The target is a DUF3168 domain-containing protein from Staphylococcus pseudintermedius. Its binding site is a largely hydrophobic face of β-strands, bordered by more polar loops.

Target sequence: MLSPQLQIYNYVFKKLQGYGASVIGVKDIKRTIPYPFYMVQRSQNTKSHETLDMYSGNISLMIHLYSLADDELKHDKYLRIADKIVSSPFNLDGYQVVTLSVDFKTLIDNTTNACLLHSVLTVEFKVY

Starting 63-residue minibinder: NGYISVAEAFYRVAHFLLKEMIASSKDPAKIRENKRLLAELRKALGNFDPEKIRALYFEVLRQ

Backbone model:
């Protein structure tokens, strides 16, 4: 039975792909993908003291969405898709999960020559 | 035309995370370590080293 952290990651990754979106995984570092794309930030290792109650613990997940800066309509569409996925009820193997909060941040990314829209969804789940 | 390399995508996320961690931390040792990682990330991009970029992304996640 997989950890609840990995199960949530796999669920969100597969659901985003199911909408036909480009989602970056850990394989094939040398390929290219189209904008817009998602990257699901994998869950961090949990601190032992703060996770003593594993079956009723909190889990955080981040979803990154990047679009070309002039493609606001598509960016909003994919942002709404990600929100729907993480906000909708789903079950894990051996656990129950509830979405506690979804926080959104959108900014302009000028770190290279391309100007991009960058949204970050920070999702908190409660796992039983 | 509307495409990005996977390596650049890892770079952008790692860069964002390091900047956020540096900005939000009050621990000088964490700030120093994250600035070191940011410099390594920039060097890996300049050397066109996609495997190092991905490795640094996962190192950032372990923070």
């Amino acid at each position: 039975m997989l950890s609840p952290q990995l199960q949530i990651y796999n669920y969100v990754f597969k659901k985003l792909q199911g909408y036909g979106a480009s989602v970056i995984g850990v394989k094939d570092i040398k390929r290219t993908i189209p904008y817009p794309f998602y990257m699901v930030q994998r869950s961090q290792n949990t601190k032992s003291h703060e996770t003593l109650d594993m079956y009723s613990g909190n889990i955080s997940l981040m979803i990154h969405l990047y679009s070309l800066a002039d493609d606001e309509l598509k960016h909003d569409k994919y942002l709404r898709i990600a929100d729907k996925i993480v906000s909708s009820p789903f079950n894990l193997d051996g656990y129950q999960v509830v979405t506690l909060s979804v926080d959104f941040k959108t900014l302009i990314d000028n770190t290279t020559n391309a100007c991009l829209l960058h949204s970050v969804l920070t999702v908190e789940f409660k796992v039983y | 035309n509307g495409y990005i390399s996977v390596a650049e995508a890892f770079y952008r996320v790692a860069h964002f995370l390091l900047k956020e961690m540096i900005a939000s931390s009050k621990d000088p040792a964490k700030i120093r370590e994250n600035k070191r990682l940011l410099a390594e990330l920039r060097k890996a991009l300049g050397n066109f080293d996609p495997e190092k970029i991905r490795a640094l992304y996962f190192e950032v996640l372990r923070q």

The binder pairs a short strand with target residues I33 to Y35 and lays its first helix across the site, with its third helix alongside. All structures and effects here are computed, not measured: each outcome reflects how a predicted interface scores. Each design modifies the incumbent, the best sequence so far.

## Design 1

Q: What does Y3H+I4M+V13M do to the starting binder?

A: Predicted affinity decreases sharply. In the strand, H3 keeps the tyrosine's contacts, while M4 retains the backbone hydrogen bond to target I33 but stops packing against it. Helix residue M13 meets the same partners as valine. No single substitution can be blamed from this combination.

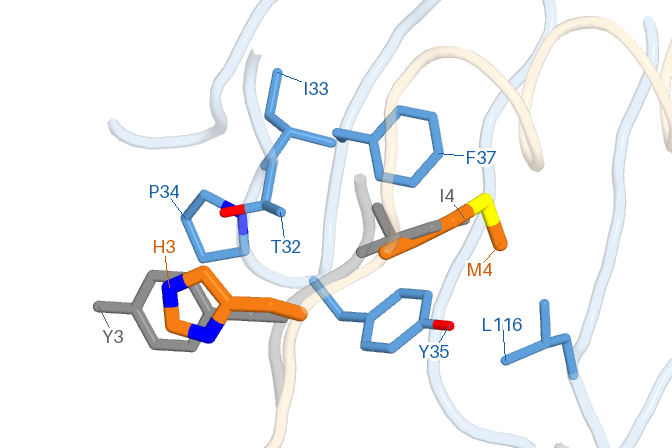
I4M and Y3H beside target T32 to Y35, with old side chains gray, new ones orange and target residues blue. Here and below, any dashes link polar atoms that lie close in one sampled model; the text follows the consensus of the predictions, so the two can differ.

## Design 2

Q: How does F10Y, in the first helix, fare?

A: Predicted affinity is about unchanged. Either ring rests against target I24, I29 and M39, and tyrosine adds a hydrogen bond to the target's G25 backbone. That bond may only repay the cost of removing water from the hydroxyl. The start remains the incumbent.

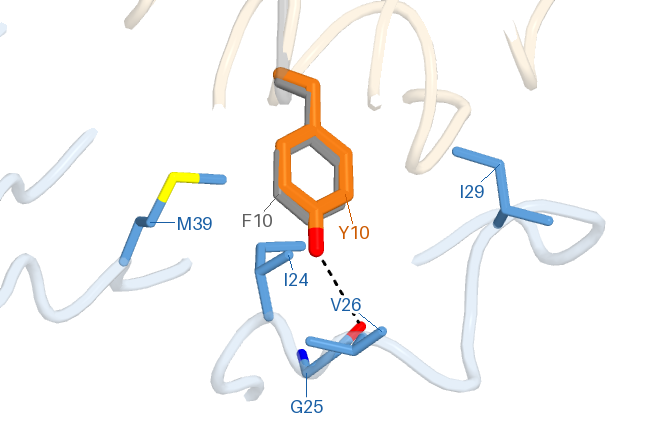
F10Y near target I24, G25, I29 and M39.

## Design 3

Q: What follows from E8H+A9K+L17Q, all in the first helix?

A: The calculation strongly disfavors it. The original residues touch target T112, F37 and Q41, respectively, but the variant cannot be placed reliably. A long, charged lysine may fit poorly where alanine meets an aromatic ring.

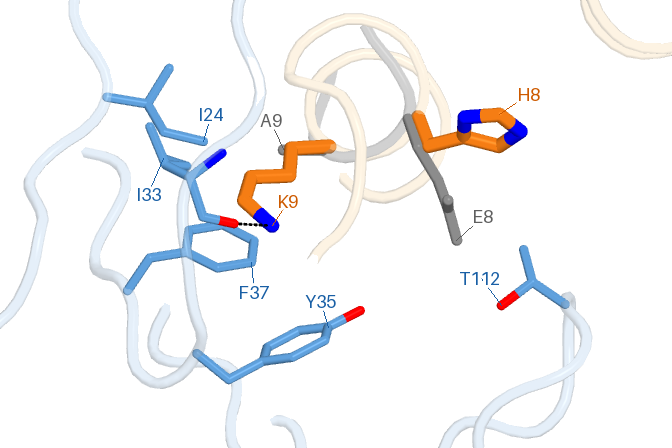
A9K and E8H near target F37 and T112.

## Design 4

Q: How does G2A+E8L+R54M compare?

A: Predicted affinity is much lower. A2, in the opening loop, gains contact with target Y35 and L68. However, L8 and third-helix M54 replace hydrogen bonds to target T112 and the V26 backbone with nonpolar contact, which may suit these loops less well.

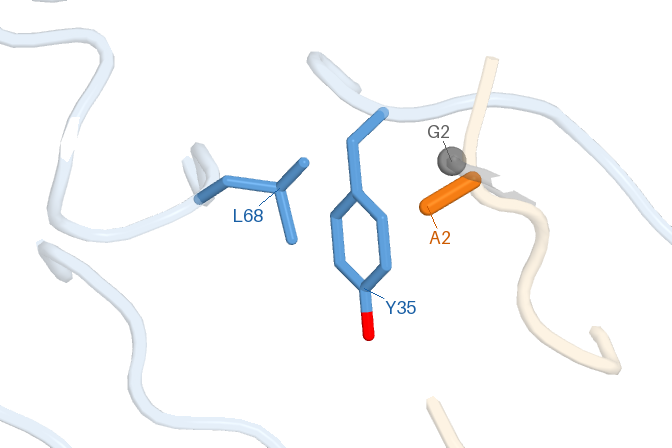
G2A beside target Y35 and L68.

## Design 5

Q: What is the effect of F16S, in the first helix?

A: It is expected to hurt greatly. Phenylalanine covers target H64, L107, H118 and V120, whereas serine only grazes target Y66 and H118. Losing that broad buried surface is the likely cause.

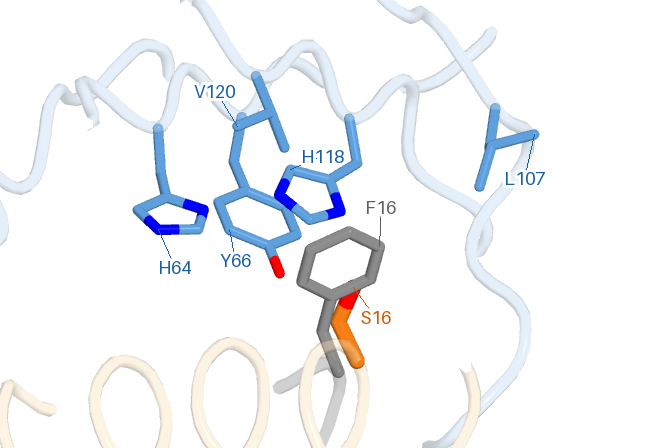
F16S among target H64, L107, H118 and V120.

## Design 6

Q: What happens with G2R+Y3H+F10Y?

A: Predicted affinity increases, and this becomes the incumbent. R2 keeps the backbone bond to target Y35, H3 still lies along target T32 to P34, and Y10 bonds to the target's G25 backbone. Since F10Y alone is neutral, the other substitutions or the combination presumably matter, but these contacts do not show how.

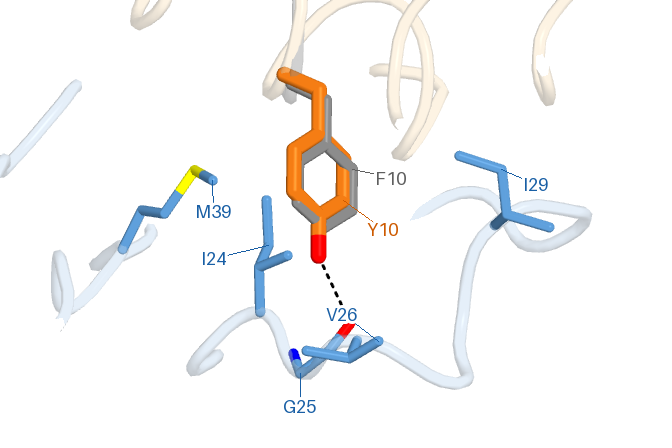
F10Y beside target G25, I29 and M39.

## Design 7

Q: What does L61A do in the third helix?

A: The calculation is largely indifferent, so leucine stays. Alanine still touches target Q41 and adds a hydrogen bond from its backbone to target Q44. A large side chain seems unnecessary here.

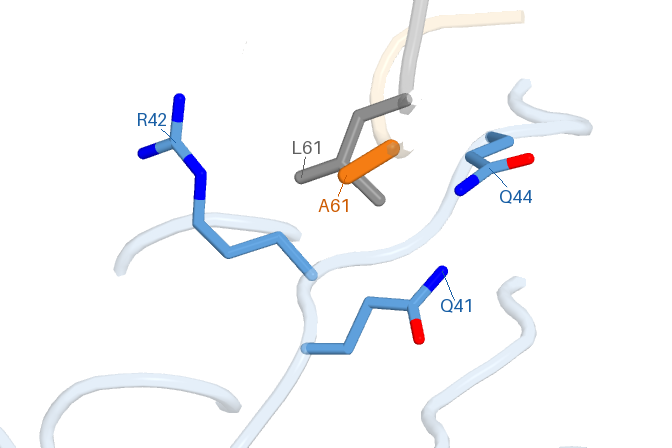
L61A near target Q41 and Q44.

## Design 8

Q: How does V13L fare?

A: It is favored by the calculation and joins the incumbent. Leucine keeps target M39 and H64 but leaves target Y66, and binder Y57 loses contact with M39. The contacts alone do not explain the gain; the longer aliphatic side chain may fit more snugly.

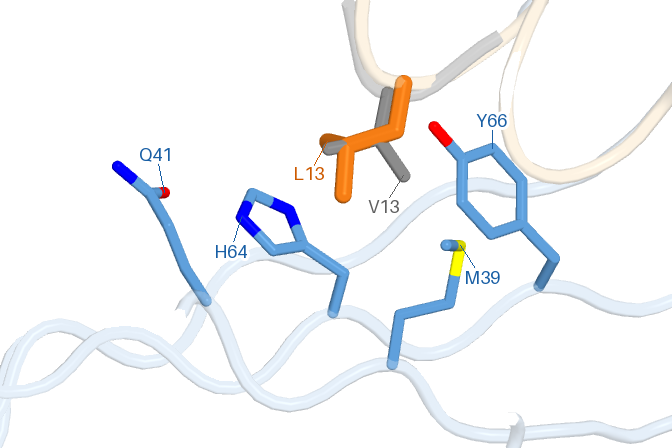
V13L among target M39, H64 and Y66.

## Design 9

Q: What comes of R12H, in the first helix?

A: Predicted affinity barely moves, and arginine stays. The salt bridge to target D109 goes, but histidine hydrogen-bonds to target D109, T111 and T112 while still touching Y66 and L116. The positive charge appears dispensable.

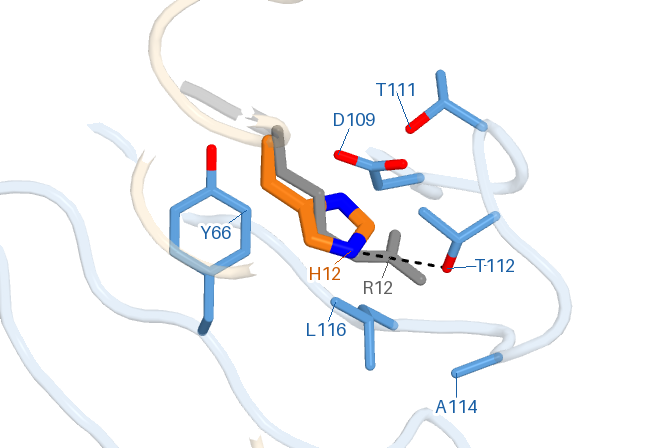
R12H near target D109, T111 and T112.

## Design 10

Q: And R12Y at the same position?

A: Predicted affinity is lower. Tyrosine bonds to target T112 but loses arginine's links to target D109 and A114, and binder E8 parts from T112. Given that histidine is tolerated, the larger rigid ring may sit awkwardly against this loop.

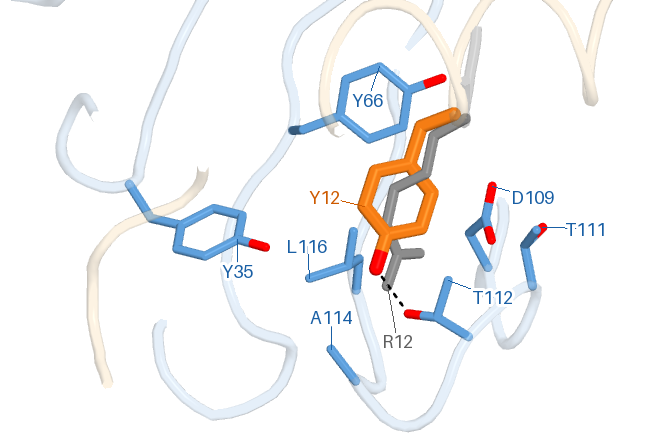
R12Y near target Y66, D109 and T112.

## Design 11

Q: What does I4M do alone?

A: It is expected to hurt. Backbone pairing survives, but the side chain trades target I33 for L116, and a salt bridge that the incumbent's R2 makes with target D70 disappears. Branched isoleucine probably suits this strand better than flexible methionine.

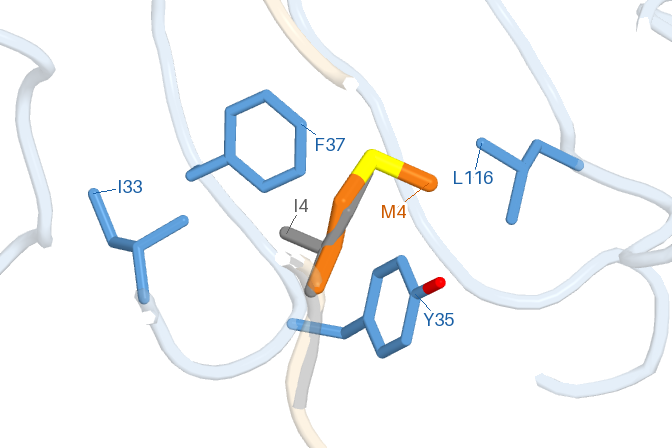
I4M among target I33, Y35, F37 and L116.

## Design 12

Q: How does R12T+F58Y+L61S compare?

A: Predicted affinity is much the same, and the incumbent stands. T12 retains only target Y66, third-helix Y58 loses steady contact with target V26, and S61 still meets target Q41. Binder E8 also loses its bond to target T112. The lost interactions seem to contribute little, although opposing effects could cancel.

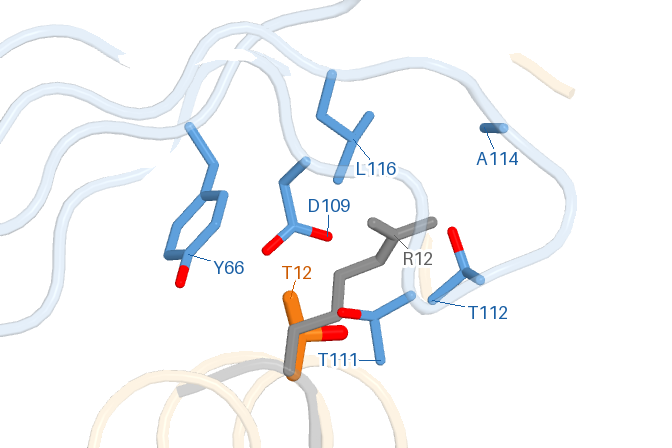
R12T near target Y66, D109 and T112.

## Design 13

Q: What results from R2Y+V6I+Y10W?

A: Predicted affinity decreases. Y2 gives up the salt bridge to target D70, and first-helix I6 loses target I29. W10 only brushes target I24 and M39, without the bond to G25. The larger residues at 6 and 10 may fit this loop poorly, but neither is tested alone.

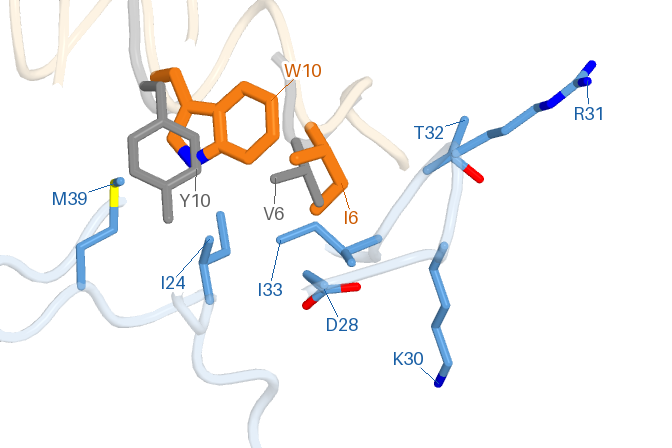
V6I and Y10W near target I24, D28, R31 and M39.

## Design 14

Q: What is the outcome of S5P+L13Y+L17F?

A: It is heavily disfavored, and no dependable binding geometry emerges. In the incumbent, S5 skims target R31 and T32, L13 meets target M39 and H64, and L17 meets target Q41. Proline could distort the strand, or the aromatic rings could crowd the interface.

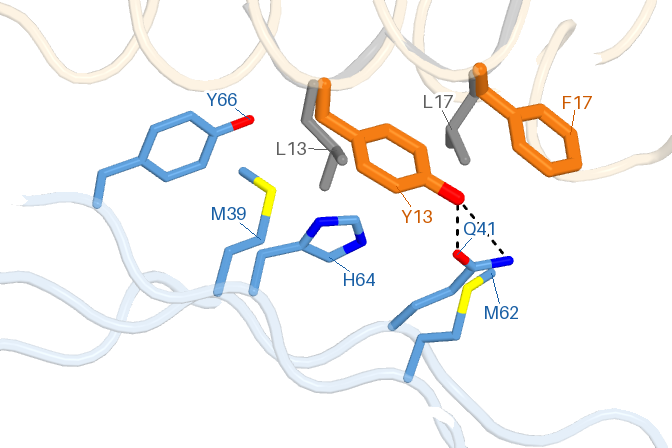
L13Y and L17F near target M39, Q41 and H64.

## Design 15

Q: How does R2H fare?

A: No appreciable change is predicted, so arginine remains. Histidine preserves the backbone bond to target Y35 and contact with target L68. It lacks the salt bridge to target D70, which therefore seems to add little.

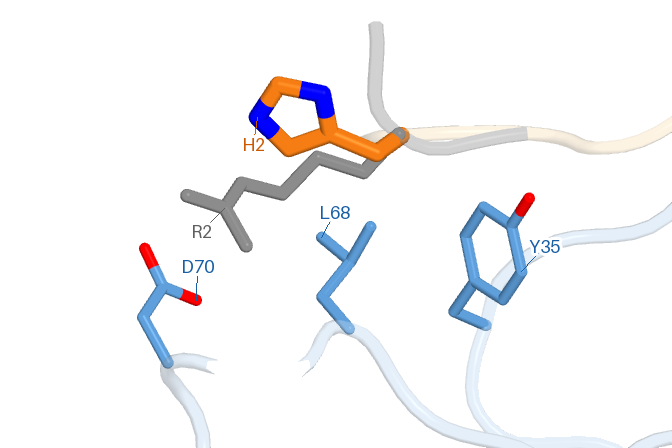
R2H beside target Y35, L68 and D70.

## Design 16

Q: What happens with V6Y+L13K+L61I?

A: Predicted affinity is far lower, and the binder's placement becomes uncertain. Tyrosine may overfill valine's niche among target I24, I29 and I33, while lysine may bury a charge beside target M39. Position 61, next to target Q41, tolerates other substitutions and is a less likely cause.

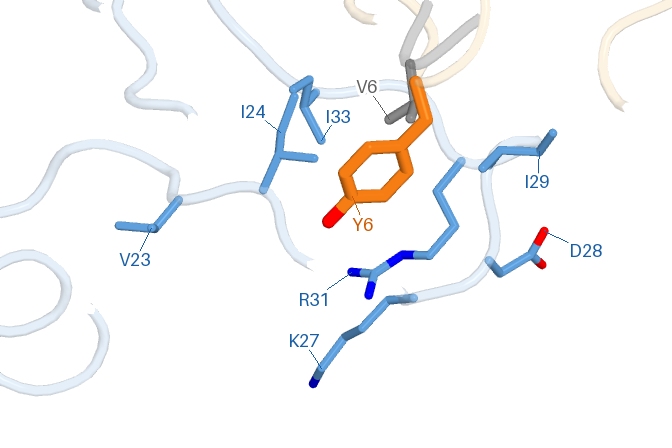
V6Y near target I24, I29, R31 and I33.

## What the target wants

The best binder by predicted affinity is design 8, which carries G2R+Y3H+F10Y+V13L relative to the start.

Final sequence: NRHISVAEAYYRLAHFLLKEMIASSKDPAKIRENKRLLAELRKALGNFDPEKIRALYFEVLRQ

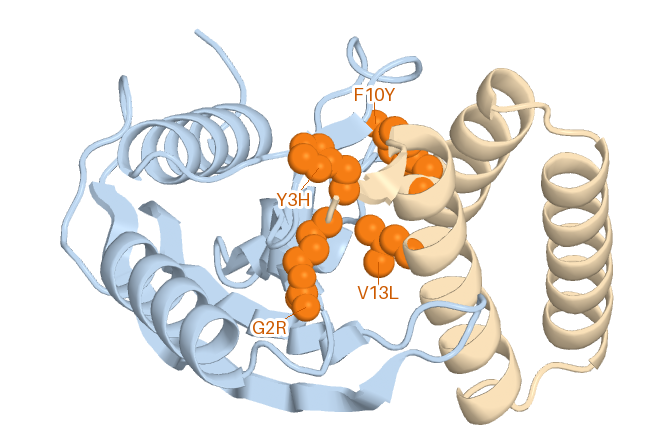
The final complex, with the target pale blue, the binder pale orange and side chains that differ from the start as orange spheres.

The predictions favor backbone pairing with target I33 and Y35, next to a closely fitted hydrophobic helix face. The clearest evidence supports a broad ring at binder position 16, isoleucine at 4 and leucine at 13. Combined substitutions suggest, less firmly, keeping V6 and A9 small, phenylalanine or tyrosine at 10, and hydrogen-bonding side chains at 8 and 54.

Binder positions 2, 12 and 61 are more permissive, and the salt bridges at 2 and 12 appear optional. The calculations disfavor serine at 16, methionine at 4 and tyrosine at 12, along with combinations that put lysine or bulkier aromatic rings into the hydrophobic face.